The target is an acyl-CoA dehydrogenase/oxidase C-terminal domain-containing protein from Mycobacteriaceae, possibly just one domain of it: MAAHRDAEGWVLDGTARHVLDGDRVDRLAVVTDAGVFAIAANLVSARRTAVFDPVLHVADLSFCEVRVPDSARLTVDRERAHHMALTGMAITMVGACQRILDLALEHVRSRQQFGVPIGSFQAVQHKAADMHVAVERARALAYFAALTIAADDPRRRLAAAMAKASAGECQSLVFRHGLQLHGAMGFTWENDLQFALKRAKAGELMLGGAAEHRARIAEEYRAADF

The starting binder is a nanobody: EVQLVESGGGTVQPGGSLRLSCEVSGTTDFIYAMGWDRQAPGKQRELVATINFLGLKIYADSVKGRFAISRDKDKNTVYLEMNNLKPEDTAVYYCDVGLRDRATGKRTNSWGQGTQVTVSS

Predicted starting complex, target first:
Amino acid sequence: MAAHRDAEGWVLDGTARHVLDGDRVDRLAVVTDAGVFAIAANLVSARRTAVFDPVLHVADLSFCEVRVPDSARLTVDRERAHHMALTGMAITMVGACQRILDLALEHVRSRQQFGVPIGSFQAVQHKAADMHVAVERARALAYFAALTIAADDPRRRLAAAMAKASAGECQSLVFRHGLQLHGAMGFTWENDLQFALKRAKAGELMLGGAAEHRARIAEEYRAADF
Amino acid sequence: EVQLVESGGGTVQPGGSLRLSCEVSGTTDFIYAMGWDRQAPGKQRELVATINFLGLKIYADSVKGRFAISRDKDKNTVYLEMNNLKPEDTAVYYCDVGLRDRATGKRTNSWGQGTQVTVSS
Repeated sequence: MAAHRDAEGWVLDGTARHVLDGDRVDRLAVVTDAGVFAIAANLVSARRTAVFDPVLHVADLSFCEVRVPDSARLTVDRERAHHMALTGMAITMVGACQRILDLALEHVRSRQQFGVPIGSFQAVQHKAADMHVAVERARALAYFAALTIAADDPRRRLAAAMAKASAGECQSLVFRHGLQLHGAMGFTWENDLQFALKRAKAGELMLGGAAEHRARIAEEYRAADF
Repeated sequence: EVQLVESGGGTVQPGGSLRLSCEVSGTTDFIYAMGWDRQAPGKQRELVATINFLGLKIYADSVKGRFAISRDKDKNTVYLEMNNLKPEDTAVYYCDVGLRDRATGKRTNSWGQGTQVTVSS
């Protein structure tokens, strides 16, 4: 995304792909090589993209020489905004994972095989326990990240990365175990479980995956006192 | 340093009742299952009853309908109500807990030292 200044203000040109709600908003905060700009959405061409989660509105945006005044340029702490975005996404993913867990627990308590609820089988119980622990850990890290951001704590950079990485690991485990515990007949795209699964997976794919954030965490430890 | 404190054992006549309890302390781990095993003299340890974090219960065939397992989630305590006791129920009863580290998910199990139940005719 490029922005350049001329005698009358700023001109923005380029594309932004996979913008969440990009076809449904009134205003955009556009990050460019020259800063962040507040732009009315009607100045931008938006095309909704086909995604596997139909609840999500994801759009590609085209900026064809969009002209804005100097006053559209925002003063933003981009690092703080990034930490807030990582933490907000992590919290959303944890919520979706909690929903998947709750539905899975209801299912394994009620679904019977061989005359007993399937939650009585050791393999099912351990999968459910794995999901429970993963959700609790990811929630704790997401809340800690939110607290460090609110307090302007220098640990917020590491905490936001840890929250996003843990939420991604949680989503991967909960998605796989949730599907295994429900079986194919329990996972139609029309029910709440499908929506929660899609929301959690979409969150993993946005703002960098768990592996990317684990790499950032390792880099922070190696560089922390230098 | 998980600690399991068992209580409620003792001597009763056939047909009598006892209530065992086991309080788990000294851990912040997630307790995913709690239960009771027993071992009679000269016999192998056998499962008596278990309750998991889903609330689902399993009983040995020999105690079904006579024993009831329950737990108090707030106190990390498991109970075994033993009714219509028989001489063959005489054993040391061991509390058993399944734990998971909240940070790593690593499984561990812990057992109590046991409490004697004697059903004398």

The site is mostly helical, comprising target residues L105, V108, R109, G119, S120, Q125, H126, A128, A129, D130, H132, V133, E136 and R137, plus P117 in a loop. Numbering runs sequentially along each chain, not by an antibody scheme. All structures, and all verdicts on whether binding rises or falls, are computed rather than measured. Mutations are always in the binder, and the starting nanobody is the first working design.

The first candidate changes A to P at position 33 (CDR1) and T to I at position 104 (CDR3). The old residues only graze target Q125 and R137, respectively. Is this likely to harm binding?

Result: Yes, predicted binding falls sharply, and no reliable pose emerges. Such faint contacts do not explain the loss, though proline may distort the backbone. Both mutations are dropped.

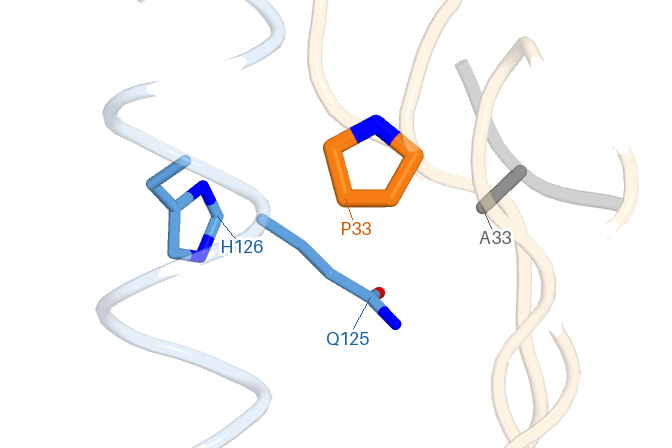
A to P at position 33 near target Q125 and H126, with the old side chain gray, the new one orange and target residues blue. Each close-up shows one of several predicted models, with close polar atoms joined by dashes; the text counts only contacts that most of the models share.

Binder L56 (CDR2) rests on target P117 and G119, while G105 (CDR3) brushes V133. Could L to K at position 56, with G to D at position 105, weaken the interaction?

Result: Yes, it likely weakens it greatly, and the model cannot place the binder confidently. Either new charge may suit its nonpolar neighbors poorly. The working design stands.

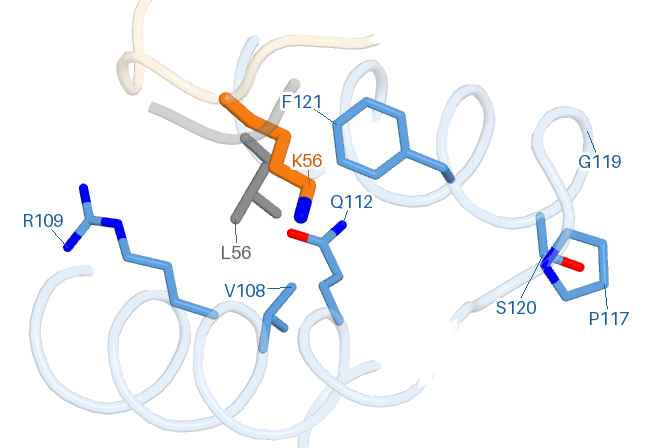
L to K at position 56, near target R109, P117, G119 and S120.

Binder D101 (CDR3) scarcely reaches target V133. In which direction does D to Y at position 101 shift affinity?

Result: Upward; predicted affinity rises, and this becomes the working design. Y101 makes no steady target contact, so the benefit may be indirect. Binder R107 gains a salt bridge with target D130 and a hydrogen bond to the H126 backbone, and binder R100 now packs against D130. R100 loses a hydrogen bond to H126, however, and binder N52 stops packing against Q125.

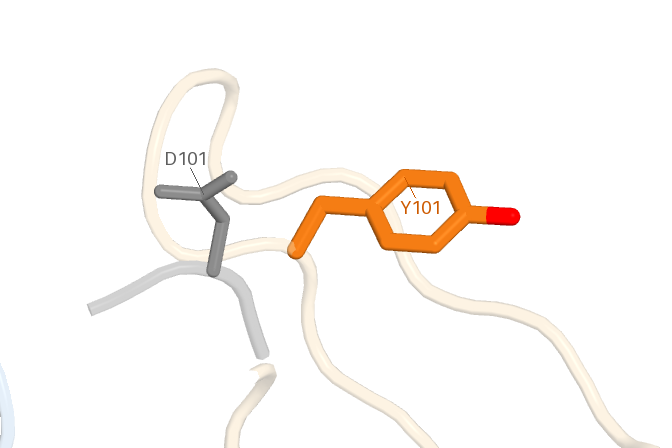
D to Y at position 101, with no target residue close enough to draw.

Binder F53 (CDR2) lies against target A128, A129 and H132. Relative to the working design, would F to Y at position 53 be expected to raise or lower binding?

Result: Lower it, most likely by a lot, leaving no dependable pose. Only a hydroxyl is added, which suggests a snug spot with little tolerance for extra size or polarity. F53 stays.

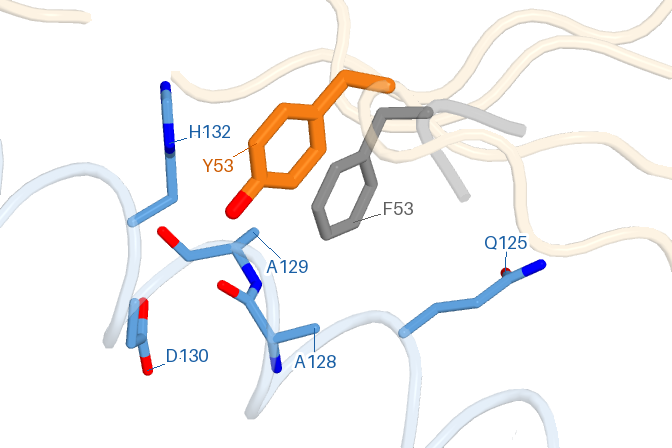
F to Y at position 53, near target A128, A129 and H132.

Binder F30 (CDR1) covers target A129, H132 and V133. Is F to G at position 30 likely to be harmful?

Result: Yes, likely very harmful, and the pose becomes uncertain. Glycine removes the ring and loosens the backbone, probably uncovering a largely nonpolar patch. The mutation is discarded.

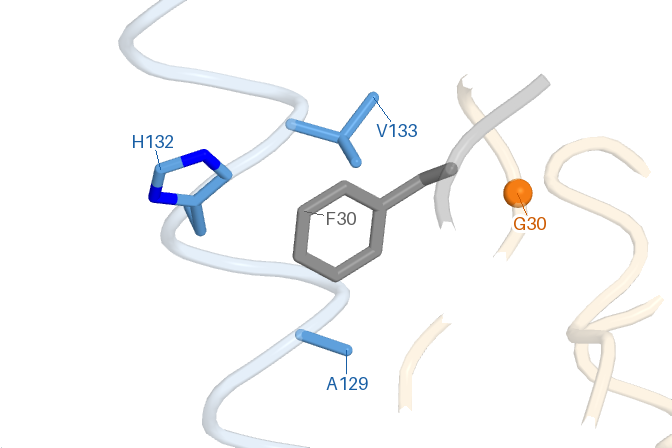
F to G at position 30, overlaid on the earlier pose beside target A129, H132 and V133.

Binder R100 (CDR3) packs against target D130 and V133 and forms a salt bridge with D130. Could R to K at position 100, together with F to E at position 30 over the A129, H132 and V133 patch, weaken the interaction?

Result: Yes, the model predicts much weaker binding and finds no convincing pose. Lysine keeps the positive charge, so replacing the ring with an acid is the likelier culprit, although the effects are not separated. Neither is kept.

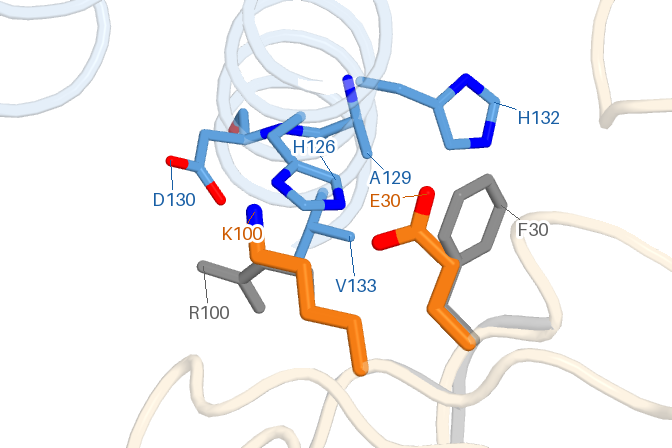
R to K at position 100 and F to E at position 30, overlaid on the earlier pose near target A129, D130, H132 and V133.

Another candidate changes F to V at position 53 and R to H at position 100. The old ring meets target A128, A129 and H132, and the arginine meets D130 and V133. Which way does affinity move?

Result: Steeply downward in the prediction, with no trustworthy placement. Valine may be too short to fill the ring's space, and histidine may engage D130 poorly. The working design is unchanged.

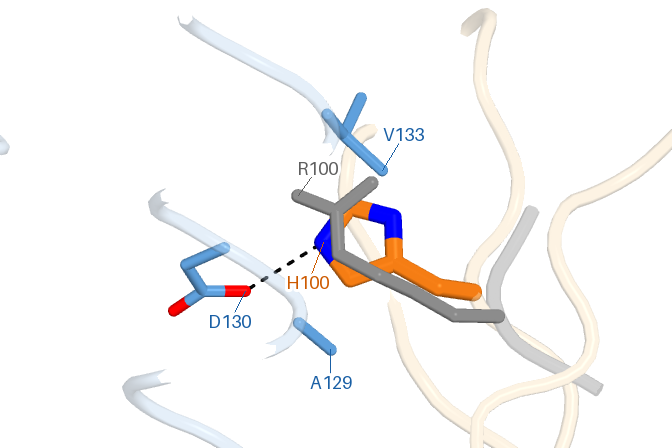
R to H at position 100, near target A129, D130 and V133.

Binder Y32 (CDR1) leans on target H126, and R102 (CDR3) forms a salt bridge with E136. Would Y to L at position 32, with R to N at position 102, be expected to raise or lower binding?

Result: Most likely lower it substantially. L32 still packs against H126 and adds Q125, but N102 has no lasting contact. Binder N52 and F53 now pack against Q125, while losing a hydrogen bond to Q125 and contact with H132, respectively. Binder R107 loses its hydrogen bond to the H126 backbone. The missing salt bridge and this shifted fit may both contribute, and the candidate is set aside.

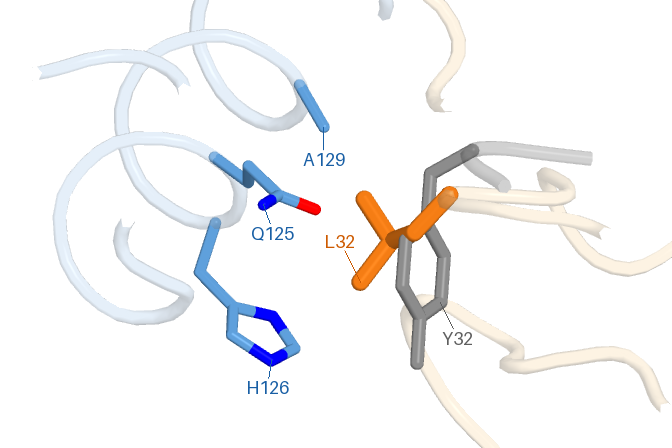
Y to L at position 32, near target Q125, H126 and A129.

Is F to S at position 30, where the ring contacts target A129, H132 and V133, likely to hurt binding?

Result: Yes, the predicted loss is large, and no clear pose remains. Serine is less flexible than glycine yet also fares badly, which points to the missing ring as the cause. F30 stays.

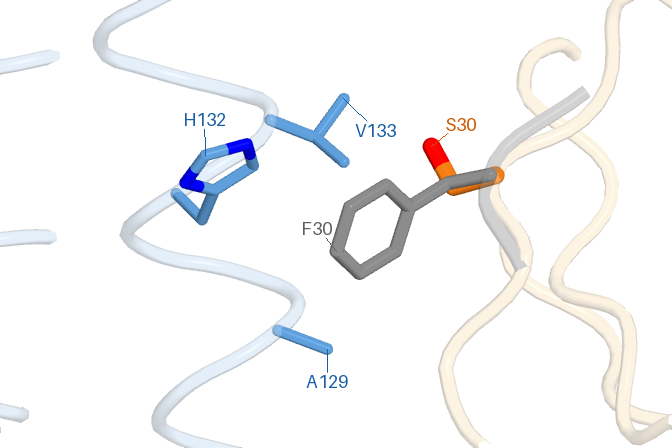
F to S at position 30, overlaid on the earlier pose beside target A129, H132 and V133.

Binder L54 (CDR2) touches target L105, R109 and G119, and its backbone hydrogen-bonds to R109. Could L to F at position 54, with R to Q at position 100, the salt-bridge partner of target D130, weaken the interaction?

Result: Unlikely; the prediction is that it strengthens it, and both mutations join the working design. F54 keeps leucine's contacts and also reaches V108 and Q125. Q100 hydrogen-bonds to D130 and packs against A129 and V133. Binder Y32, F53 and L56 gain contacts with A129, L105 and S120, respectively, while N52 loses its hydrogen bond to the G119 backbone. Fuller nonpolar packing and a neutral partner for D130 are both plausible contributors.

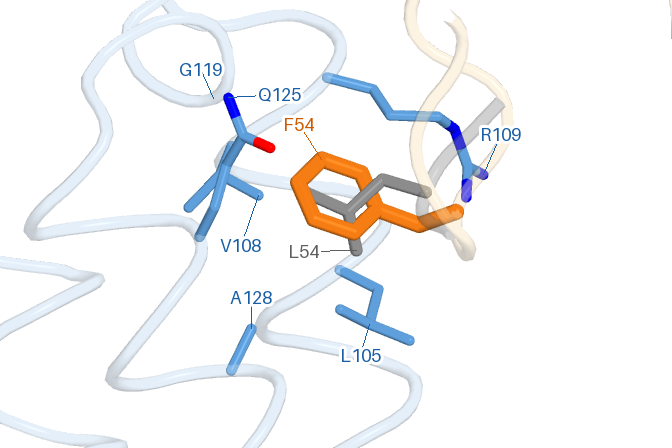
L to F at position 54, near target L105, V108, R109 and G119.

Binder N52 (CDR2) now packs against target Q125, and Y101 has no regular partner. In which direction does N to L at position 52, with Y to D at position 101, shift affinity?

Result: Upward; affinity likely rises, and both are carried forward. L52 packs against Q125, D101 makes no steady contact, and binder Y32 gains a hydrogen bond to target H126. Leucine may suit a spot where asparagine no longer hydrogen-bonds, though it is not tested alone. Tyrosine at 101 appears dispensable in this setting.

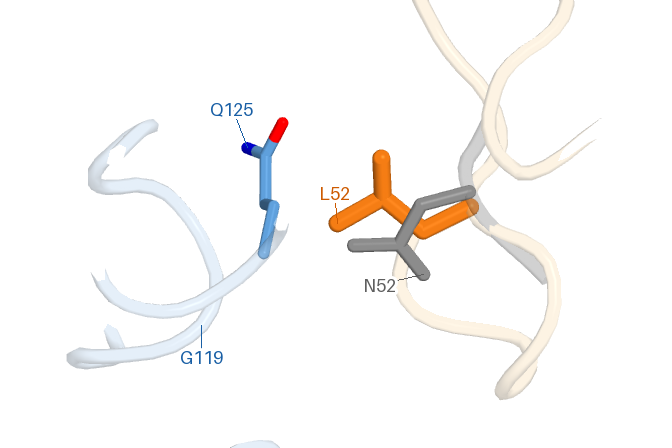
N to L at position 52, near target G119 and Q125.

Binder F53 now contacts target L105, A128, A129 and H132, while Q100 touches A129 and V133 and hydrogen-bonds to D130. Would F to R at position 53, with Q to R at position 100, be expected to raise or lower binding?

Result: Lower it markedly, in the model, which settles on no firm pose. Earlier working designs accommodate R100, so a charge in the largely nonpolar seat of F53 is the stronger suspect. Both are dropped.

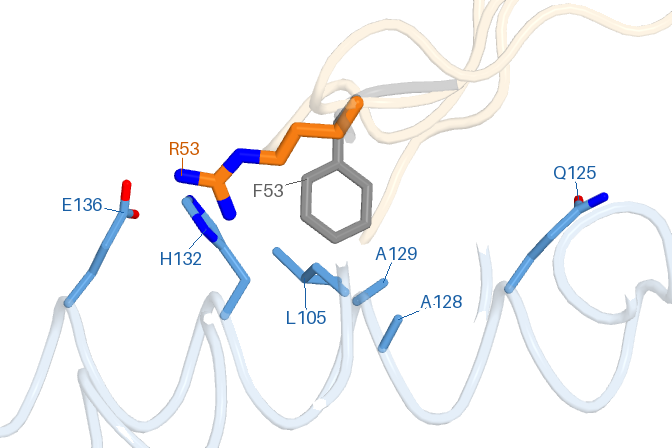
F to R at position 53, overlaid on the earlier pose near target L105, A128, A129 and H132.

Binder F30 still covers target A129, H132 and V133, and A103 (CDR3) just skims R137. Is F to Y at position 30, with A to R at position 103, likely to be harmful?

Result: Yes, predicted binding is far poorer. Y30 hydrogen-bonds to H132 and packs against H132 and V133, but leaves A129. R103 still only skims R137. The hydrogen bond from binder Y32 to H126 and the salt bridge from binder R102 to E136 disappear. The hydroxyl may displace the ring, or the two arginines may repel. Neither mutation is retained.

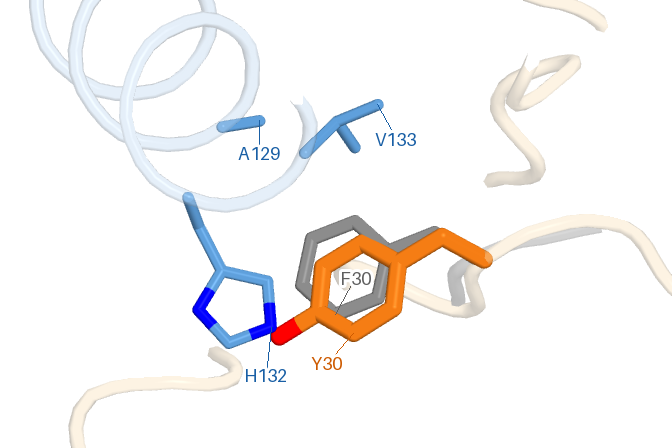
F to Y at position 30, near target A129, H132 and V133.

Binder F54 packs against target L105, V108, R109 and G119, with a backbone hydrogen bond to R109, and R102 pairs with E136. Could F to R at position 54, with R to P at position 102, weaken the interaction?

Result: Yes, it likely weakens it severely, leaving the binder's placement in doubt. Arginine would bring positive charge beside R109 and a nonpolar patch, while proline cannot form the salt bridge. The working design stands.

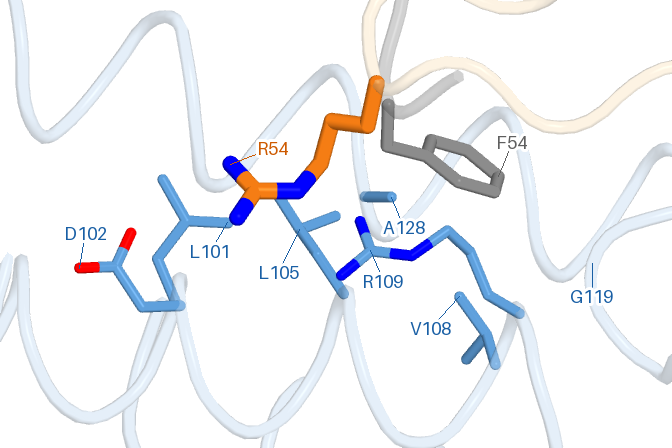
F to R at position 54, overlaid on the earlier pose near target L105, V108, R109 and G119.

The best design overall carries N to L at position 52, L to F at position 54 and R to Q at position 100, with position 101 back at D. It has a confidently modelled interface and is predicted to bind far better than the start: EVQLVESGGGTVQPGGSLRLSCEVSGTTDFIYAMGWDRQAPGKQRELVATILFFGLKIYADSVKGRFAISRDKDKNTVYLEMNNLKPEDTAVYYCDVGLQDRATGKRTNSWGQGTQVTVSS

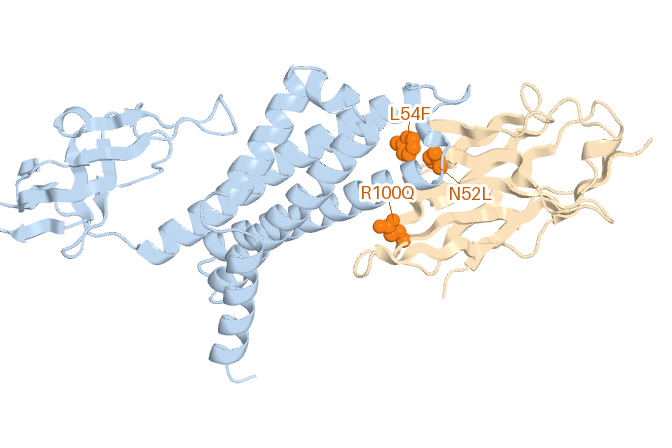
The final complex, with the target pale blue, the binder pale orange and side chains that differ from the start as orange spheres.

The predictions favor a core of phenylalanines on the binder: F30 over target A129, H132 and V133, F53 against L105, A128, A129 and H132, and F54 against L105, V108, R109 and G119. Nonpolar L52, L56 and I58 extend it over target Q125, P117, G119 and S120. The favored polar contacts join binder Y32 to target H126, Q100 and R107 to D130, and R102 to E136, so position 100 need not be charged.

The predictions argue most clearly against small side chains at binder position 30 and an added hydroxyl at 53. On the weaker evidence of paired mutations, they also discourage charges at 30, 53, 54 or 56, proline at 33, and giving up the arginine at 102.